The target is a bacterial SnoaL-like domain-containing protein.

Target sequence: MSSEQFAYKPGTEAFFNIVMEGLKGEVDTDNYWEAVDENAVFEFMYNIPGFANKIEGRQAYMDWFAGYSAVLDSADGLRVYKDADKHAVILEYAVHGVVPSTGKKYDNNFCSIAILKNRKIVHWYDYMDTMAVMLSNTPEDKK

Starting nanobody, numbered sequentially along the chain: DVQLVESGGGLVQPGGSLRLSCAASESTSGDYRSAWYRQGPGEQRELVAVILLFGVIKYADSVKGRFTISRDNAKNMVYLLMSNLRPEDTAVYYCNRNGKEPWGQGTQVTVSS

A model of the two together, with the target as the first chain:
Amino acid sequence: MSSEQFAYKPGTEAFFNIVMEGLKGEVDTDNYWEAVDENAVFEFMYNIPGFANKIEGRQAYMDWFAGYSAVLDSADGLRVYKDADKHAVILEYAVHGVVPSTGKKYDNNFCSIAILKNRKIVHWYDYMDTMAVMLSNTPEDKK
Amino acid sequence: DVQLVESGGGLVQPGGSLRLSCAASESTSGDYRSAWYRQGPGEQRELVAVILLFGVIKYADSVKGRFTISRDNAKNMVYLLMSNLRPEDTAVYYCNRNGKEPWGQGTQVTVSS
Repeated sequence: MSSEQFAYKPGTEAFFNIVMEGLKGEVDTDNYWEAVDENAVFEFMYNIPGFANKIEGRQAYMDWFAGYSAVLDSADGLRVYKDADKHAVILEYAVHGVVPSTGKKYDNNFCSIAILKNRKIVHWYDYMDTMAVMLSNTPEDKK
Repeated sequence: DVQLVESGGGLVQPGGSLRLSCAASESTSGDYRSAWYRQGPGEQRELVAVILLFGVIKYADSVKGRFTISRDNAKNMVYLLMSNLRPEDTAVYYCNRNGKEPWGQGTQVTVSS
């Protein structure tokens, strides 16, 4: 598995912990990837040039996440809203880090919607500040 | 439906250098994982080098400091610069996009003692 060959950056556990805290009572595991259905679909609800906006399958998302995990230093600000009838959990949280290629700080606020079936995540929707991504990934011009 | 064509392999003496190229038939600008693998006779493919999102690059321990992966999205190309080659680097080298099939035919690298 790619994660065993290339260790996650410190701070990835903070992200996993905040999501798993938000899903407490809704899944049967404390391990993030075990909570994700094999065929889960991840959607990034905005288009950013040069980035995928939909990832189909847990393994594909793990491959995508491997790069993203290198950015993450911490996560905080968790607020949770649950809709028991629709089996949906809405998570608001912030992430903080540094983009390796530019050295720039990355701070973003997320609203993520997890759709659950059989106590596993089957669909995930991310809403976030796309300008934060664009600015942090743009190399610094000398002033 | 994406085609990948590896090239640049060959026979080289220990300590030599080669530059492998991977040409993609479609745009690579949205890729989140560009990788080189290698496979020796009767062995499983093993990851050699990978470029991930946000400029993250990782290498297998066996090639760190000797190999350099790079990508040119304007040309839809991924490269592997191999330096200080050793007999144990002998293998068929494959590039891969996003962890998905299809695989190309690969390019043979042979380091003869």

All structures and binding effects described here come from computation, not from measurement.

What happens when the binder takes Ser29 to Arg, Val50 to Ile and Leu52 to Val? In the starting design, our first reference, these residues respectively graze the target's Gly50, rest on its Phe6, and lie against its Ala66 and Gly67. The variant scores below the reference. It has no reliable modelled pose, so no one swap can be blamed.

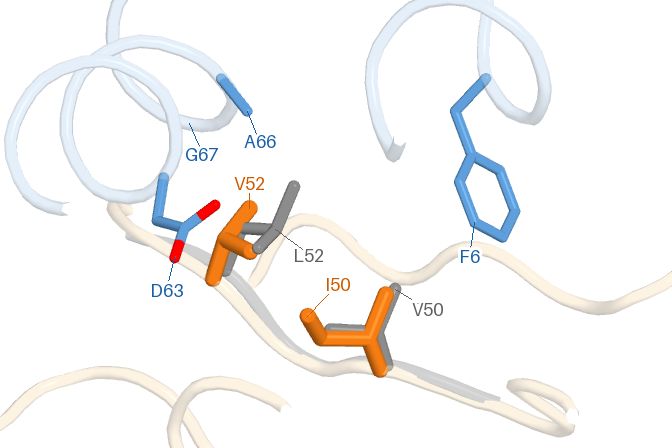
Leu52 to Val and Val50 to Ile, overlaid on the reference pose near target Phe6, Ala66 and Gly67, with old side chains gray, new ones orange and target residues blue. Only one of the repeated predictions is pictured each time, with dashes for its possible hydrogen bonds; the text goes by what most predictions agree on, which may be fewer bonds.

How does the binder fare with Tyr32 to Leu, Phe54 to Tyr, Tyr59 to Ser and Asn98 to Thr? Tyr32 sits against the target's Ile55, Asp63 and Trp64. Phe54 nestles among target Phe51, Tyr68, Val71, Val99 and Asn137, its backbone hydrogen-bonding to Ser101. Tyr59 has no lasting contact, and Asn98 brushes target Asp63. The predicted effect is negative. The pose becomes uncertain, leaving the cause open.

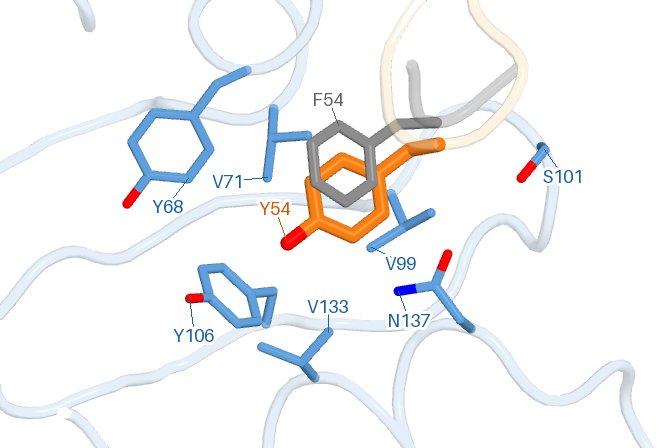
Phe54 to Tyr, with target Tyr68, Val71, Val99 and Ser101.

What about Gly30 to Tyr alone? This CDR1 glycine skims the target's Gly50 and Ala52. The swap is predicted to be deleterious, and no dependable pose emerges. A large ring may not fit so close to this target loop.

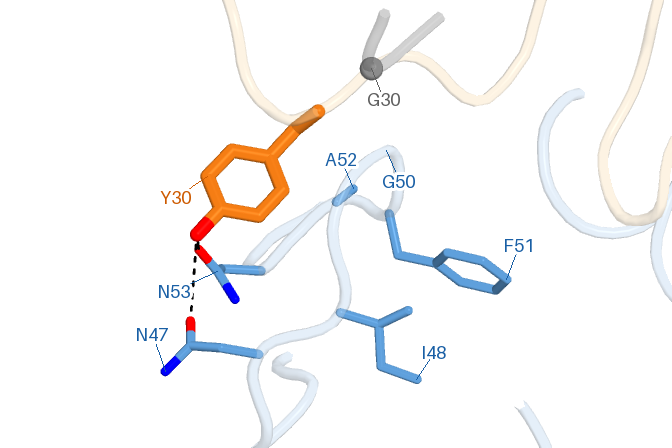
Gly30 to Tyr beside target Gly50, Phe51 and Ala52.

What follows from Tyr32 to Arg, Leu53 to Ser and Gly55 to Leu? Tyr32 and Leu53 share the target's Trp64, Leu53 also meets its Phe51 and Gly67, and Gly55 just reaches its Ser101. The set is computed to be unfavorable. With the binder's placement unclear, lost nonpolar contact around Trp64 is only a possible explanation.

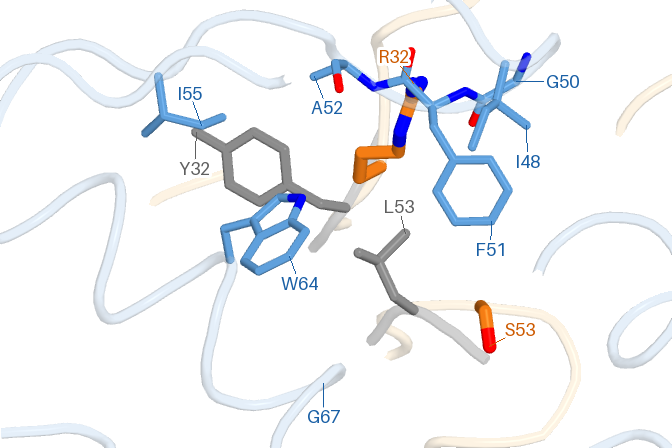
Tyr32 to Arg and Leu53 to Ser, overlaid on the reference pose near target Phe51, Ile55 and Trp64.

Where does Tyr32 to Val lead by itself? The tyrosine spans the target's Ile55, Asp63 and Trp64. Valine scores below the reference, with no trustworthy pose. It is probably too short to cover the same surface.

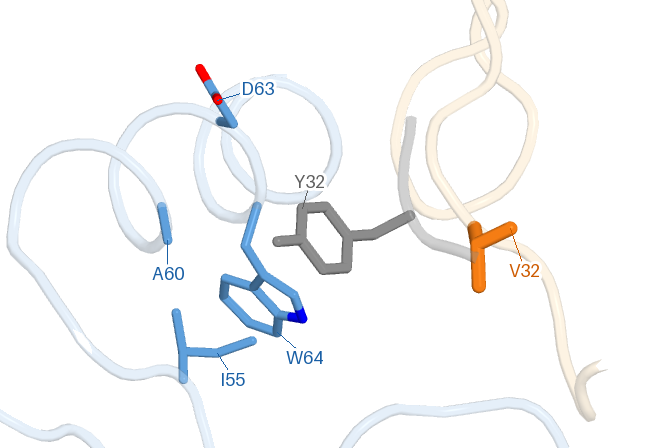
Tyr32 to Val, overlaid on the reference pose near target Ile55, Asp63 and Trp64.

And Phe54 to Tyr by itself? This CDR2 ring occupies the largely nonpolar pocket around the target's Tyr68, Val71 and Val99. The swap is predicted to be beneficial and enters the reference. Tyr54 keeps the ring's partners, adds target Gly67 and retains backbone-to-backbone bonding with Ser101. Its hydroxyl may suit a pocket edged by polar Asn137, though no hydrogen bond from it appears. The earlier setback involving this swap therefore probably arose from its companions.

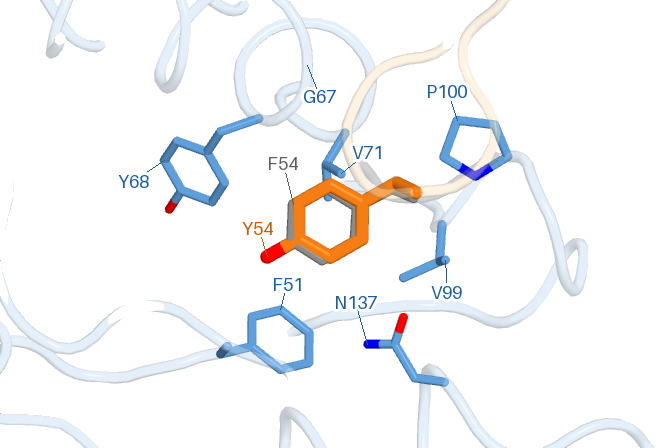
Phe54 to Tyr among target Gly67, Tyr68, Val71 and Asn137.

What comes of Tyr32 to Phe, Leu53 to Tyr, Tyr54 to Leu and Val56 to Ile? Both tyrosines hold the sites just described, Leu53 rests on the target's Trp64 and Gly67, and Val56 grazes its Gly67, Ala70 and Pro100. This variant scores far below the reference and lacks a credible pose. Losing the ring at 54 or crowding position 53 could each contribute.

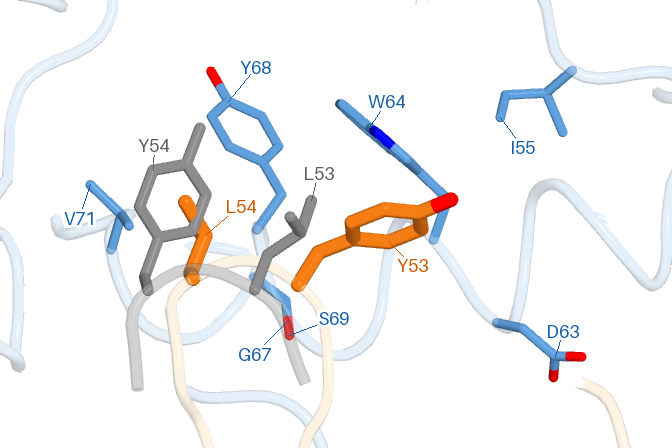
Tyr54 to Leu and Leu53 to Tyr, overlaid on the reference pose near target Trp64, Gly67 and Tyr68.

How about Gly30 to Pro, Tyr32 to Leu, Leu52 to Lys and Tyr54 to Phe? Gly30 skims target residues 50 to 52, Leu52 touches the target's Phe6, Ala66 and Gly67, and the tyrosines sit as before. The predicted effect is strongly negative, and the pose is unresolved. Two swaps run against earlier lessons by removing tyrosines, and lysine brings charge to a nonpolar patch, but their shares cannot be separated.

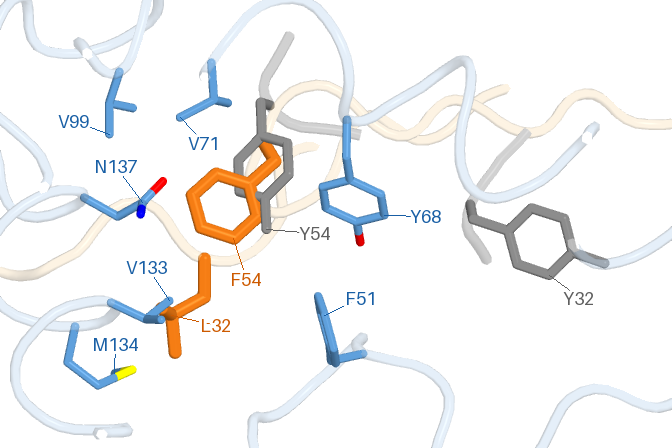
Tyr54 to Phe and Tyr32 to Leu, with target Phe51, Tyr68 and Val71.

What do Gly30 to Asn, Leu53 to Ile, Lys58 to Arg and Gly99 to Asn do together? Gly30 lightly meets the target loop around Ala52, Leu53 lies on target Trp64 and Gly67, Lys58 leans on Phe6, and Gly99 in CDR3 has no regular partner. The combination is computed to be favorable and becomes the reference.

Asn30 now rests on the target's Ala52, Ile53 adds its Tyr68, Arg58 keeps its Phe6, and Asn99 hydrogen-bonds to its Asp63. Binder Val56 settles onto target Ala70, while Tyr54 loses its backbone-to-backbone bond with Ser101. The added contacts plausibly outweigh that loss, though no swap earns sole credit.

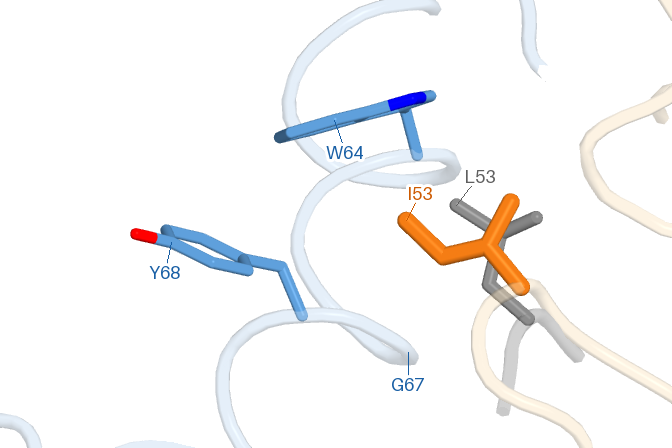
Leu53 to Ile beside target Trp64, Gly67 and Tyr68.

What does Asn99 to Asp do? The binder's amide hydrogen-bonds to the target's Asp63. The variant scores below the reference. Asp99 puts a negative charge near Asp63, so repulsion likely replaces the bond even though the side chain's shape hardly changes.

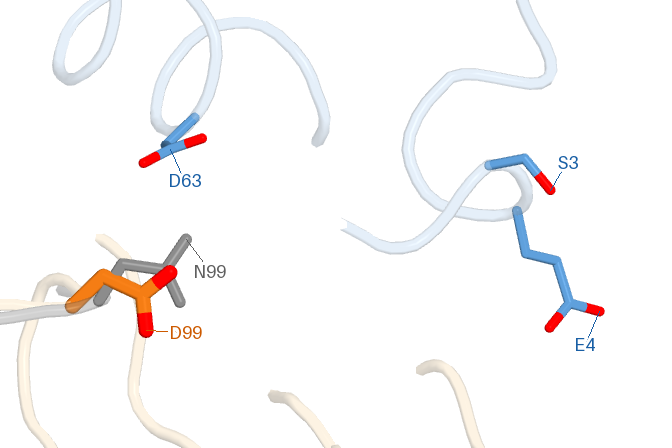
Asn99 to Asp near target Glu4 and Asp63.

Next, what of Ser29 to Tyr, Ile53 to Leu and Val56 to Ser? Ser29 shares a backbone hydrogen bond with the target's Ala52, Ile53 contacts its Trp64, Gly67 and Tyr68, and Val56 covers its Gly67 and Ala70. The set is predicted to be strongly deleterious. Tyr29 moves against target Gly50, Leu53 rests on Phe51 instead, and Ser56 only skims the surface. Tyr54 regains its backbone-to-backbone bond with Ser101, but this apparently cannot offset reduced contact along the target's helix.

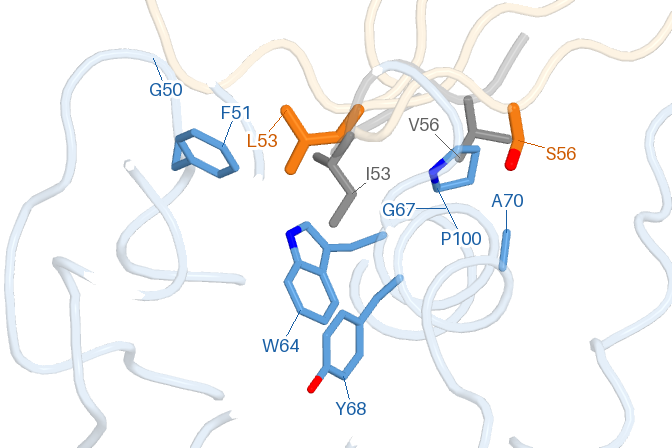
Ile53 to Leu and Val56 to Ser, with target Phe51, Trp64, Gly67 and Ala70.

How do Ser29 to Gln, Ser34 to Gln and Leu52 to Met fare? Ser29 has its backbone bond to the target's Ala52, Ser34 has no consistent partner, and Leu52 lies over target Ala66 and Gly67. The predicted effect is positive, and all three join the reference. Gln29 gives up the bond and grazes target Pro49 and Gly50, Gln34 still lacks a partner, and Met52 keeps leucine's contacts. These contacts do not explain the gain.

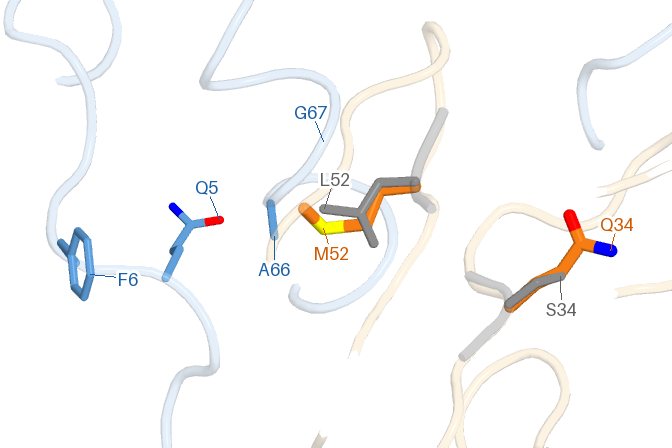
Leu52 to Met and Ser34 to Gln near target Phe6, Ala66 and Gly67.

What results from Gln29 to Phe, Arg33 to Tyr and Tyr54 to Leu? Gln29 brushes the target's Pro49 and Gly50, Arg33 forms a salt bridge with its Glu4 and touches its Asp63, and Tyr54 fills the pocket. The variant scores far below the reference, with no convincing pose. Removing both a positive charge beside acidic residues and the pocket's ring is a plausible cause.

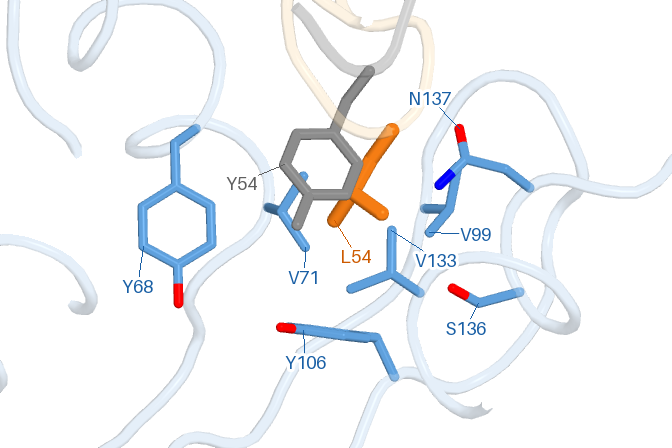
Tyr54 to Leu among target Tyr68, Val71, Val99 and Asn137.

And Tyr32 to Ile, Gly55 to Arg and Asn99 to Asp? Tyr32 lies on the target's Ile55, Asp63 and Trp64, Gly55 skims its Ser101, and Asn99 bonds to its Asp63. The set is computed to be highly unfavorable, and its pose is in doubt. Asp99 has already fared poorly alone, and losing the ring at 32 probably adds to the cost.

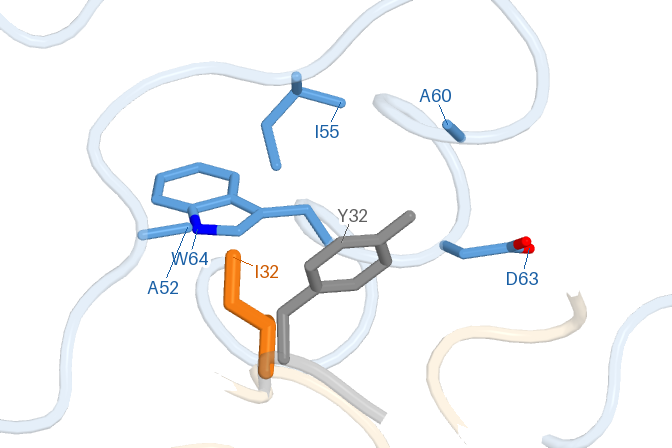
Tyr32 to Ile, overlaid on the reference pose near target Ile55, Asp63 and Trp64.

What does Ile53 to Ala do? The isoleucine contacts the target's Phe51, Trp64, Gly67 and Tyr68. Alanine scores above the reference and is kept. It retains only Trp64, and the pose shifts: binder Tyr32 gains target Ala60, while Leu47 leaves target Glu4 and Tyr54 leaves target Val99. A smaller side chain may let the binder seat itself better, which contacts alone would not suggest.

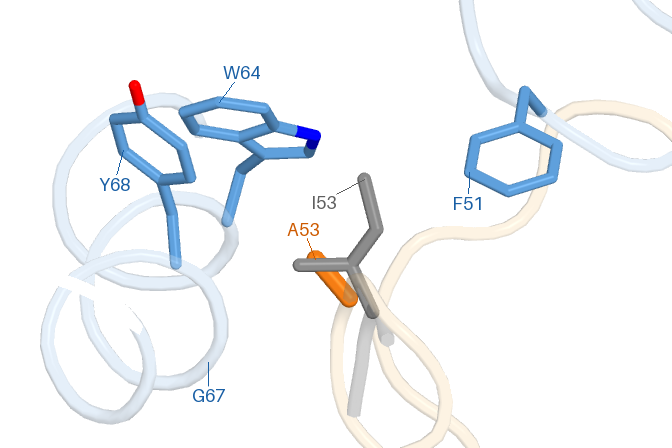
Ile53 to Ala beside target Phe51, Trp64, Gly67 and Tyr68.

This design is the overall best, scoring far above the start with a confidently predicted interface. It carries Gln29, Asn30, Gln34, Met52, Ala53, Tyr54, Arg58 and Asn99.

Final sequence: DVQLVESGGGLVQPGGSLRLSCAASESTQNDYRQAWYRQGPGEQRELVAVIMAYGVIRYADSVKGRFTISRDNAKNMVYLLMSNLRPEDTAVYYCNRNNKEPWGQGTQVTVSS

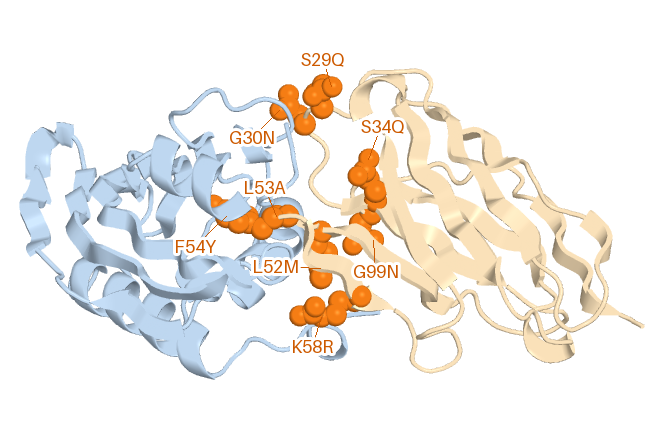
The final complex, with the target pale blue, the binder pale orange and side chains that differ from the start as orange spheres.

The predictions favor two tyrosines as the binder's anchors. Tyr32 covers the target's Ile55, Ala60, Asp63 and Trp64, while Tyr54 sits among its Tyr68, Val71, Val133 and Asn137, with a backbone hydrogen bond to Ser101. Position 53 does best with small, nonpolar alanine against target Trp64. Nonpolar Leu47, Met52 and Val56 cover the target's Phe6, Ala66, Gly67 and Ala70.

The favored designs meet target Asp63 with Arg33 and a neutral hydrogen-bond donor, Asn99. They meet the target loop at Gly50 and Ala52 with polar Gln29 and Asn30, although these arrived only alongside other swaps.

The predictions argue most directly against shrinking Tyr32, a bulky ring at 30 and a negative charge at 99. Leucine at 54, aromatics at 29 and large side chains at 55 also look risky, but were tried only in combination.